Redesigning a nanobody against a bacterial ADP-ribosyltransferase family protein

The target was a bacterial HYD1 signature containing ADP-ribosyltransferase family protein.

Target sequence: MAEDTDKNENPETLYHYTNAEGQKAILESQKLKPSLKEQNPQDARYGDGQYLTDIKPNTKSKPQISRALVGLPYHGARFSHYIEIDVKDLDVQEGRKHVYVVKNDEDLDLSERIVSSGENTK

Starting nanobody, numbered sequentially along the chain: DVQLQASGGGSVQAGGSLRLSCVASQNISNNMAAGWYRQVPGSQRERVALIIIDITTYAGSVEGRFTISRDNAKNSIYLQMNNLKPEDSAVYYCRANSSGSYWGQGTQVTVSS

Modelled complex:
């Protein structure tokens, strides 16, 4: 584990972008499934866990979000909706610019962490 | 800071109804998560109901008996509690924002058999 200062430089809330069906499923279940390297290594490039971003809703278009998060602008349909999640006290690691991982191989319980949710309309 | 004032608690016999209200100090919108929680002394706080956008979720112990609703014009969140049982006795809290950072005052609900 890398040594760190007493200061946490990560944001207190981060966003999960998904499509409309994913938004509904997550809000109904109050759980966020991890990306697992064994299941899809491209979705878990920085290890098993919940992948989140600091990109605020309505500040980038869907192709811009797709390029930032997956490297290609063509996957914008995956980034039409957002869920803002309180990540205080979670093991959050930045993988690269805009990409954060909550290190976890199980579902993340969101029952006390959902702050807001909606459609990205830019 | 968001401040919430919960009210509407009281004593009722089993099978009765109560309606709880929670007024927030700042505007709440459909995009913000809003919910009701309850706590019996010596136990962990339990989520009872949550509303976000048009999606509502309930603890299994209250599903079919409790209804959460929201009136954005009144900056208020409600919990309609029907067919109350003694095990529903608790202090009820509301939250109109993120995790734990703002709990507001609770309101006591006491259901006698």
């Amino acid at each position: 584990m890398a040594e760190d200062t007493d200061k946490n430089e990560n944001p207190e809330t981060l966003y999960h972008y998904t499509n409309a069906e994913g938004q509904k499923a997550i809000l109904e279940s109050q759980k966020l499934k991890p990306s697992l390297k064994e299941q899809n290594p491209q979705d878990a490039r920085y290890g098993d866990g919940q992948y989140l971003t600091d990109i605020k809703p309505n500040t980038k278009s869907k192709p811009q979000i797709s390029r930032a998060l997956v490297g290609l602008p063509y996957h914008g349909a995956r980034f039409s909706h957002y869920i803002e999640i309180d990540v205080k006290d979670l093991d959050v690691q930045e993988g690269r610019k805009h990409v954060y991982v909550v290190k976890n191989d199980e579902d993340l319980d969101l029952s006390e962490r959902i702050v807001s949710s909606g459609e990205n309309t830019k | 800071d968001v401040q919430l004032q919960a009210s509407g608690g009281g004593s009722v016999q089993a099978g009765g109804s109560l309606r709880l209200s929670c007024v927030a100090s700042q505007n709440i919108s459909n995009n913000m998560a809003a919910g009701w929680y309850r706590q019996v002394p010596g136990s962990q706080r339990e989520r009872v109901a949550l509303i976000i956008i048009d999606i509502t979720t309930y603890a299994g112990s209250v599903e079919g008996r409790f209804t959460i609703s929201r009136d954005n014009a009144k900056n208020s969140i409600y919990l309609q509690m029907n067919n109350l049982k003694p095990e529903d006795s608790a202090v009820y809290y509301c939250r109109a924002n993120s995790s734990g950072s703002y709990w507001g005052q609770g309101t006591q609900v006491t259901v006698s058999s």

All structures and outcomes here were computed predictions, with no experiment behind them.

The first design was N31W+I53L+R95S. Asn31 in CDR1 hydrogen-bonded to target Ser117 through both backbone and side chain, Ile53 in CDR2 rested against that serine, and Arg95 in CDR3 grazed target Glu112. The design scored far below the starting nanobody, which remained the parent. Trp31 reached target Gly118 but lost the side-chain bond, Leu53 made only glancing contacts, and Ser95 had no steady partner. Any of these losses could have contributed.

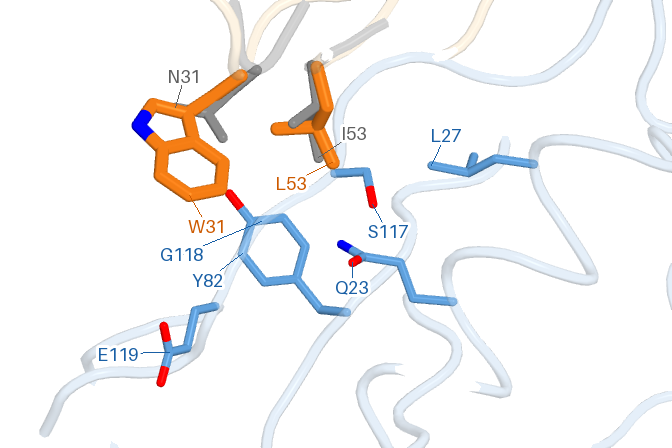
N31W and I53L near target Tyr82, Ser117 and Gly118, with old side chains gray, new ones orange and target residues blue. Only one of the repeated predictions is pictured each time, with dashes for its possible hydrogen bonds; a bond that most other predictions lack is treated as absent in the text.

I53L+N97R changed the isoleucine on target Ser117 and a CDR3 asparagine that brushed target Val115. This pair scored above the parent and was carried forward. Leu53 stayed against the serine, while Arg97 settled onto the valine. Arginine's long hydrocarbon stem may suit that nonpolar surface, though neither replacement was tested alone.

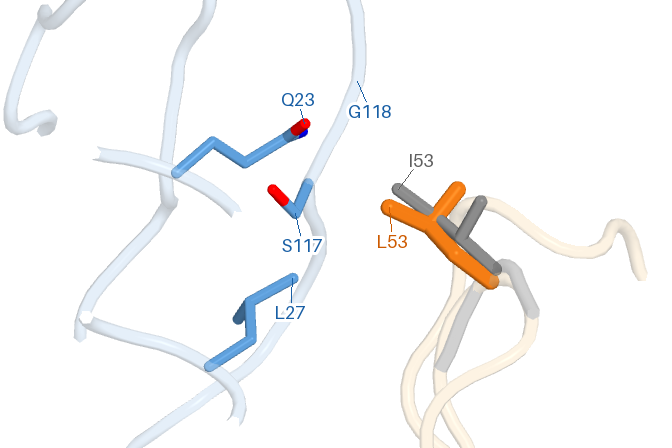
I53L beside target Gln23, Leu27 and Ser117.

I55V shortened a CDR2 side chain lying against Lys24, Leu27 and Glu28 of a target helix. It scored about level with the parent and was set aside. Val55 gave up only the lysine contact, which was apparently dispensable.

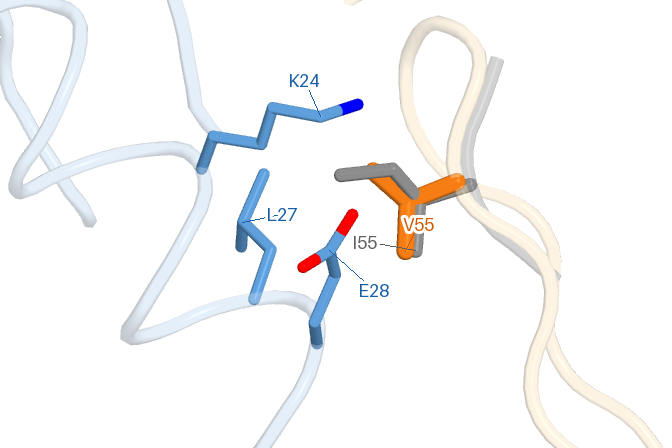
I55V beside target Lys24, Leu27 and Glu28.

M32N replaced a CDR1 methionine in faint contact with target Val115 and Ser116. Scoring above the parent, it became the new one. Asn32 was just as peripheral, but other binder residues gathered around target Glu112: Tyr37 gained a hydrogen bond, Arg95 a salt bridge, and Arg97 a bond to its backbone. Binder Ala33 lost its packing against target Val115. The benefit was probably indirect, perhaps from a shift in how the nanobody sat.

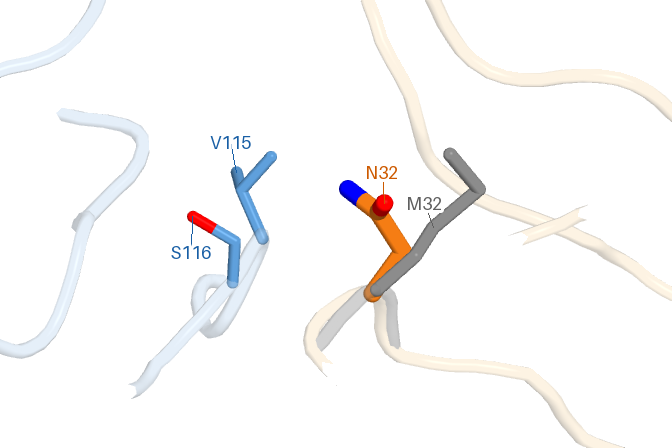
M32N near target Val115 and Ser116.

Next came I55V+T57V+S98L. Ile55 lay on the target helix, Thr57 skimmed target Leu27, Glu28 and Gln30, and Ser98 grazed target Val115. The combination scored above the parent, and all three replacements were kept. Val55 again dropped target Lys24, Leu98 stayed marginal, and Val57 pressed against target Gln30. That closer fit is a plausible explanation, but its contribution was not isolated.

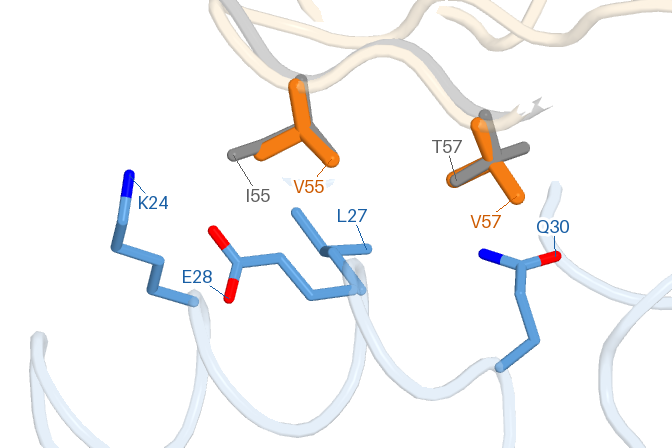
I55V and T57V with target Lys24, Leu27, Glu28 and Gln30.

A33P altered an alanine that leaned on target Ile114 and shared a backbone hydrogen bond with target Val115. The result was roughly a tie, leaving the parent in place. Proline lacks a backbone NH, and the bond disappeared, as did binder Ile52's packing on target Ser116 and Ser117. A new bond from binder Asn32 to the valine's backbone may have compensated.

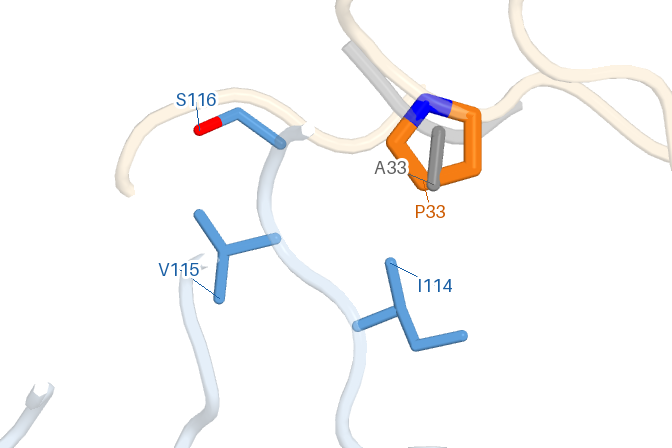
A33P beside target Ile114, Val115 and Ser116.

N31Y+D54Y put tyrosines in place of the asparagine bonded to target Ser117 and an aspartate with no lasting target contact. It scored below the parent. Tyr31 met target Gly118 and Tyr54 met target Lys24, but the side-chain bond to the serine was gone. As with tryptophan earlier, a ring at position 31 may have been a poor trade for that bond, although Tyr54 could also have been responsible.

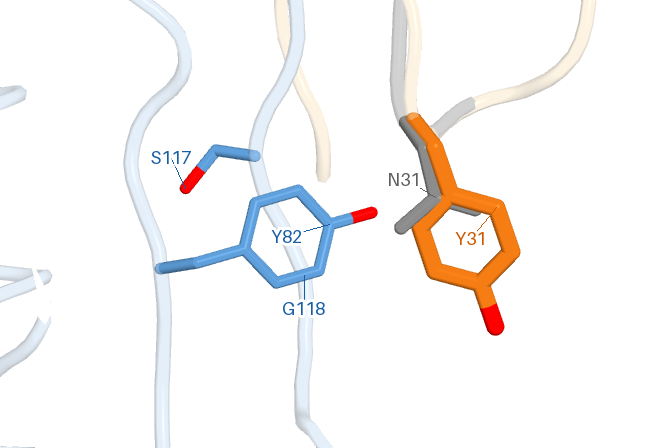
N31Y near target Tyr82, Ser117 and Gly118.

In L50F+V57G+L98K, the outgoing Leu50 grazed target Gln30, Val57 sat against it, and Leu98 brushed target Val115. The design scored on a par with the parent and was not adopted. Gly57 and Lys98 made no stable contacts, while Phe50 now covered the glutamine, possibly taking over the valine's role.

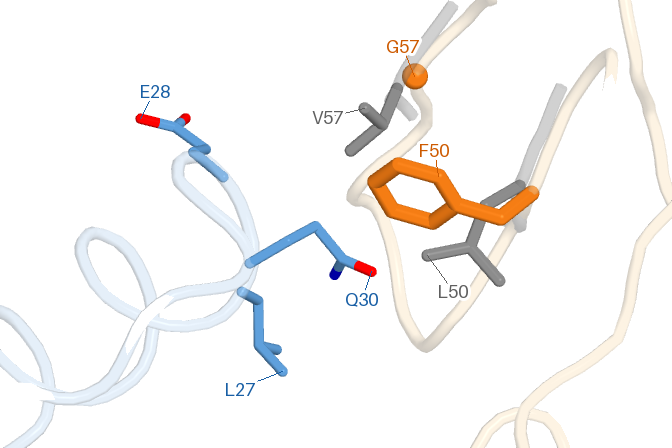
L50F and V57G near target Leu27, Glu28 and Gln30.

L53S exchanged the leucine on target Ser117 for a small polar residue, and scored below the parent. Ser53 hydrogen-bonded to that serine's backbone, while binder Asn31 lost its side-chain bond there and bonded to target Tyr82 instead. Packing around target Ile114 and Ser116 also shifted. The new bonds seemingly did not repay the loss of leucine's nonpolar cover.

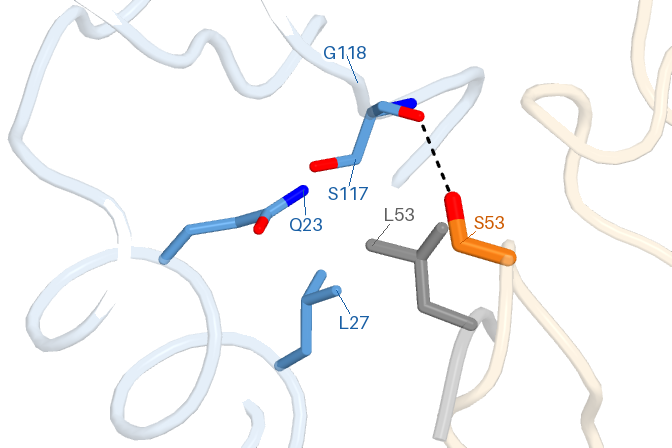
L53S with target Gln23, Leu27, Ser117 and Gly118.

R95K swapped the arginine paired with target Glu112 for another positive residue. It scored about the same, so arginine stayed. Lys95 preserved the salt bridge, although binder Arg97 lost its bond to the glutamate's backbone. Charge probably mattered more than exact shape at position 95.

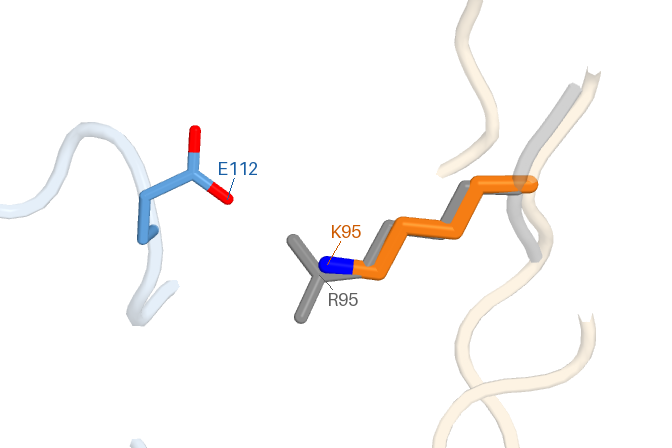
R95K beside target Glu112.

L98E placed a negative charge where leucine had lightly touched target Val115. The design finished even with the parent, which was retained. Glu98 found no steady partner, suggesting that this position contributed little to the interface.

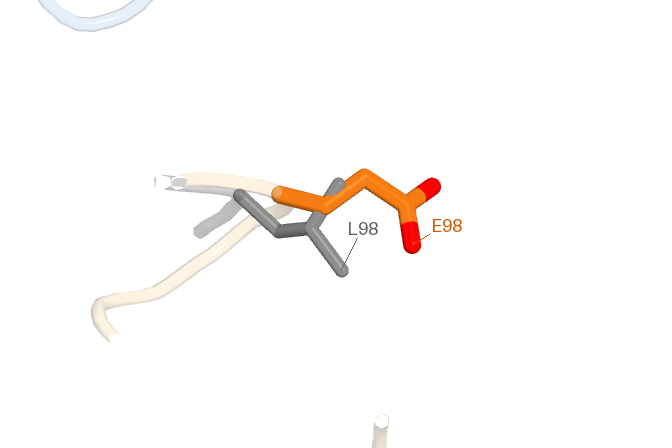
L98E, with no target residue close enough to be drawn.

N32V+L53S changed the asparagine skimming target Val115 and Ser116 and the leucine on target Ser117. Together they scored below the parent. Val32 remained peripheral, while Ser53 bonded to the target backbone and binder Asn31 again switched to target Tyr82. Binder Tyr37 also lost its bond to target Glu112. Since L53S had been a setback alone, it could account for this one too.

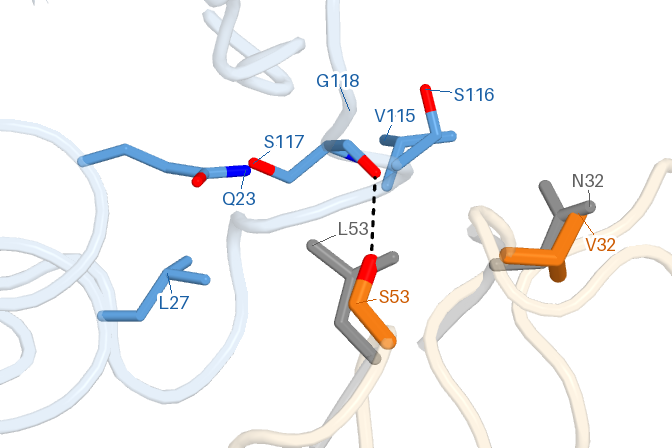
L53S and N32V near target Val115, Ser116 and Ser117.

L53Y gave the position resting on target Ser117 an aromatic ring. Its score was comparable to the parent's, and leucine was kept. Tyr53 held the serine and extended to target Gln23 and Gly118, while binder Ile52 took over from Ala33 against target Ile114. There seemed to be room for a larger residue, but no reward for it.

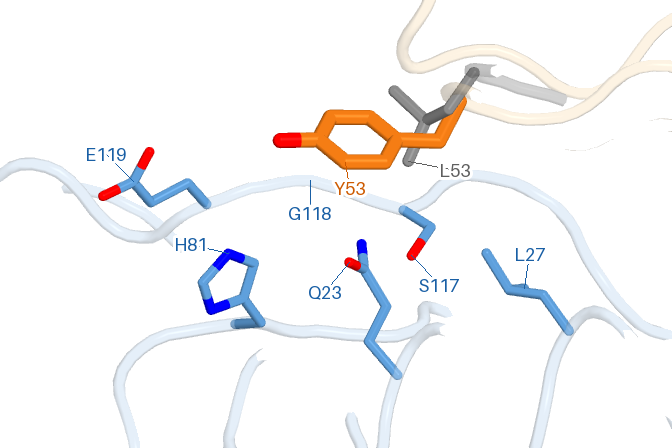
L53Y among target Gln23, Ser117 and Gly118.

L50R replaced a leucine that only just reached target Gln30. It scored neither clearly above nor below the parent and was dropped. Arg50 hydrogen-bonded to that glutamine and to the backbone of target Leu27. Meanwhile, binder Ala33 and Arg47 lost packing against target Ile114 and Ser111, respectively, which may have cancelled the gain.

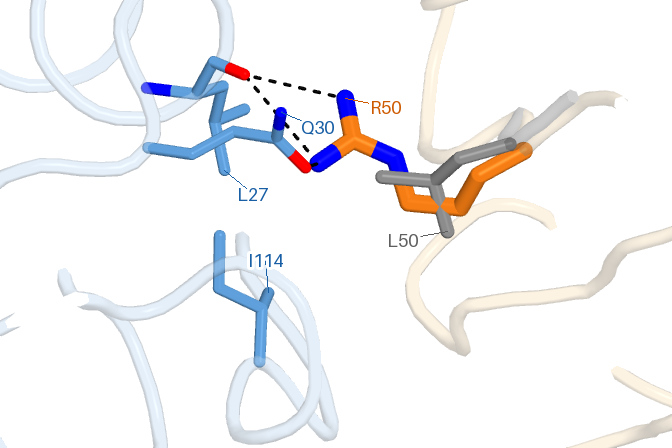
L50R with target Leu27, Gln30 and Ile114.

N31S+L53V+D54H changed the asparagine and leucine holding target Ser117, along with the unengaged Asp54. This design scored below the parent. Yet Ser31 reproduced the hydrogen bonds, Val53 still lay against the target serine, and His54 stayed clear of the target. The contacts did not explain the decline.

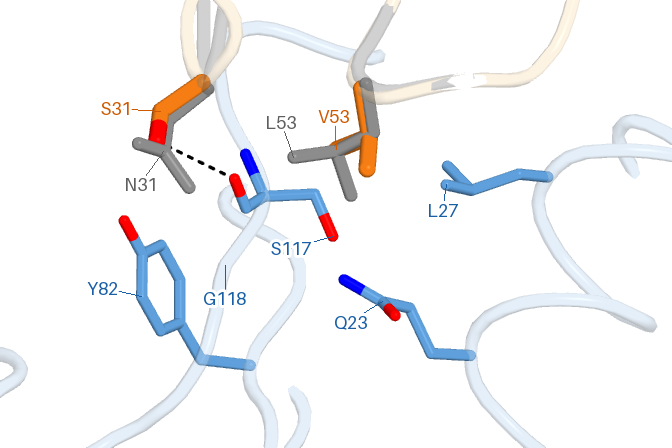
N31S and L53V near target Tyr82 and Ser117, with the old binder laid onto the new pose.

L53I+V57T+R97N restored three starting residues. Leu53 had rested on target Ser117 and Val57 on target Gln30. In this parent, Arg97 formed a salt bridge with target Asp86, bonded to the backbone of target Glu112 and lay across target Val115. The design scored far below the parent. Ile53 kept its contact, Thr57 loosened, and Asn97 held the valine and bonded to the backbone of target Ile114 instead. Losing the salt bridge likely hurt, though the other replacements may have shared the cost.

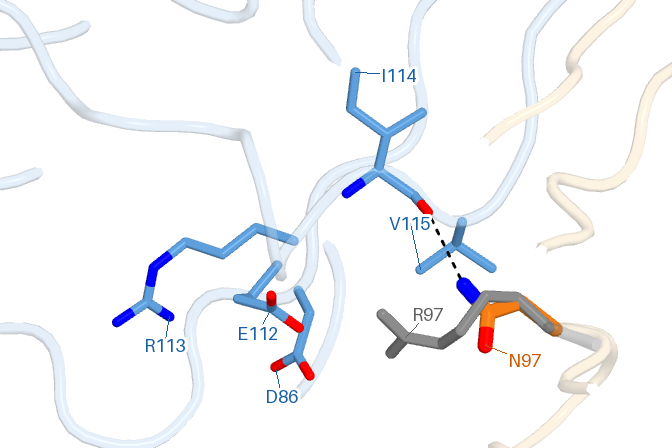
R97N among target Asp86, Glu112, Ile114 and Val115.

I52L+V55H altered Ile52, which bridged target Leu27, Ser116 and Ser117, and Val55, which sat on target Leu27 and Glu28. The pair came in below the parent. Leu52 kept the same partners, His55 traded target Glu28 for Lys24, and binder Ala33 slipped off target Ile114. Either new shape might have disturbed the fit.

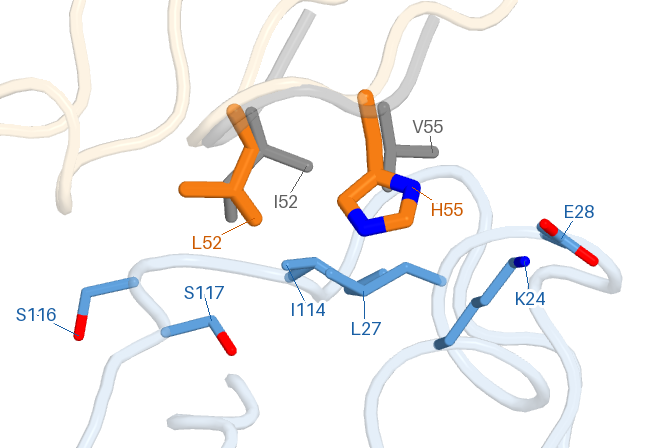
I52L and V55H with target Lys24, Leu27, Glu28, Ser116 and Ser117.

I52S shrank that same isoleucine between the target's helix and strand, and the design scored below the parent. Ser52 retained target Leu27 but lost target Ser116 and Ser117, while binder Leu53 picked up target Gly118. Serine was probably too small to span both surfaces.

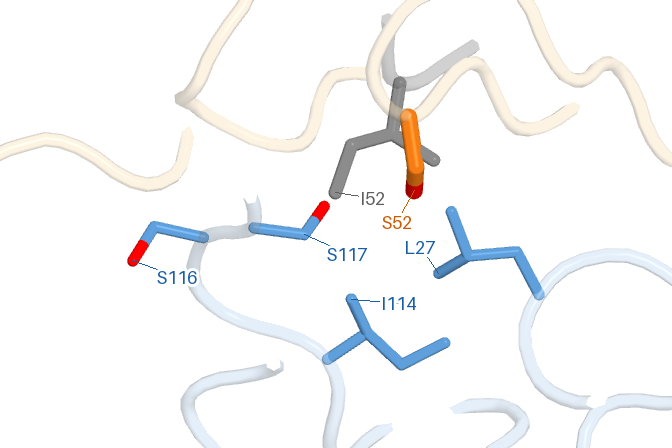
I52S near target Leu27, Ile114, Ser116 and Ser117.

The best design overall was the fifth, carrying M32N+I53L+I55V+T57V+N97R+S98L. It scored far above the starting nanobody, and its interface was predicted with confidence.

Final sequence: DVQLQASGGGSVQAGGSLRLSCVASQNISNNNAAGWYRQVPGSQRERVALIILDVTVYAGSVEGRFTISRDNAKNSIYLQMNNLKPEDSAVYYCRARLSGSYWGQGTQVTVSS

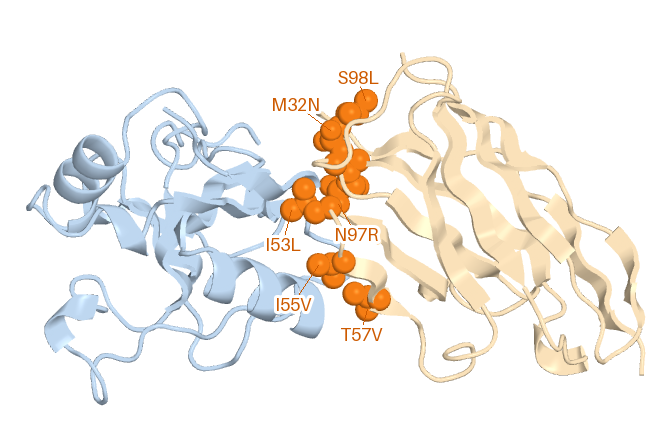
The final complex, with the target pale blue, the binder pale orange and side chains that differ from the start as orange spheres.

Against this target, the predictions favored a binder that followed the strand around target Val115 and Ser117, with backbone hydrogen bonds from binder positions 31 and 33 and a side-chain bond from Asn31. CDR2 did best with nonpolar cover: isoleucine at 52 between strand and helix, leucine or tyrosine at 53, valine or isoleucine at 55, and a side chain such as Val57 against target Gln30. In CDR3, the favored residues were positive, with arginine or lysine at 95 for target Glu112 and arginine at 97 for target Asp86. Framework Tyr37 and Arg47 added hydrogen bonds, binder Asn32 appeared to help indirectly, and position 98 tolerated varied chemistry.

The predictions argued against serine at binder positions 52 and 53. Less certainly, because the replacements came in groups, they also disfavored aromatic rings at 31 and removing the positive charge at 95 or 97.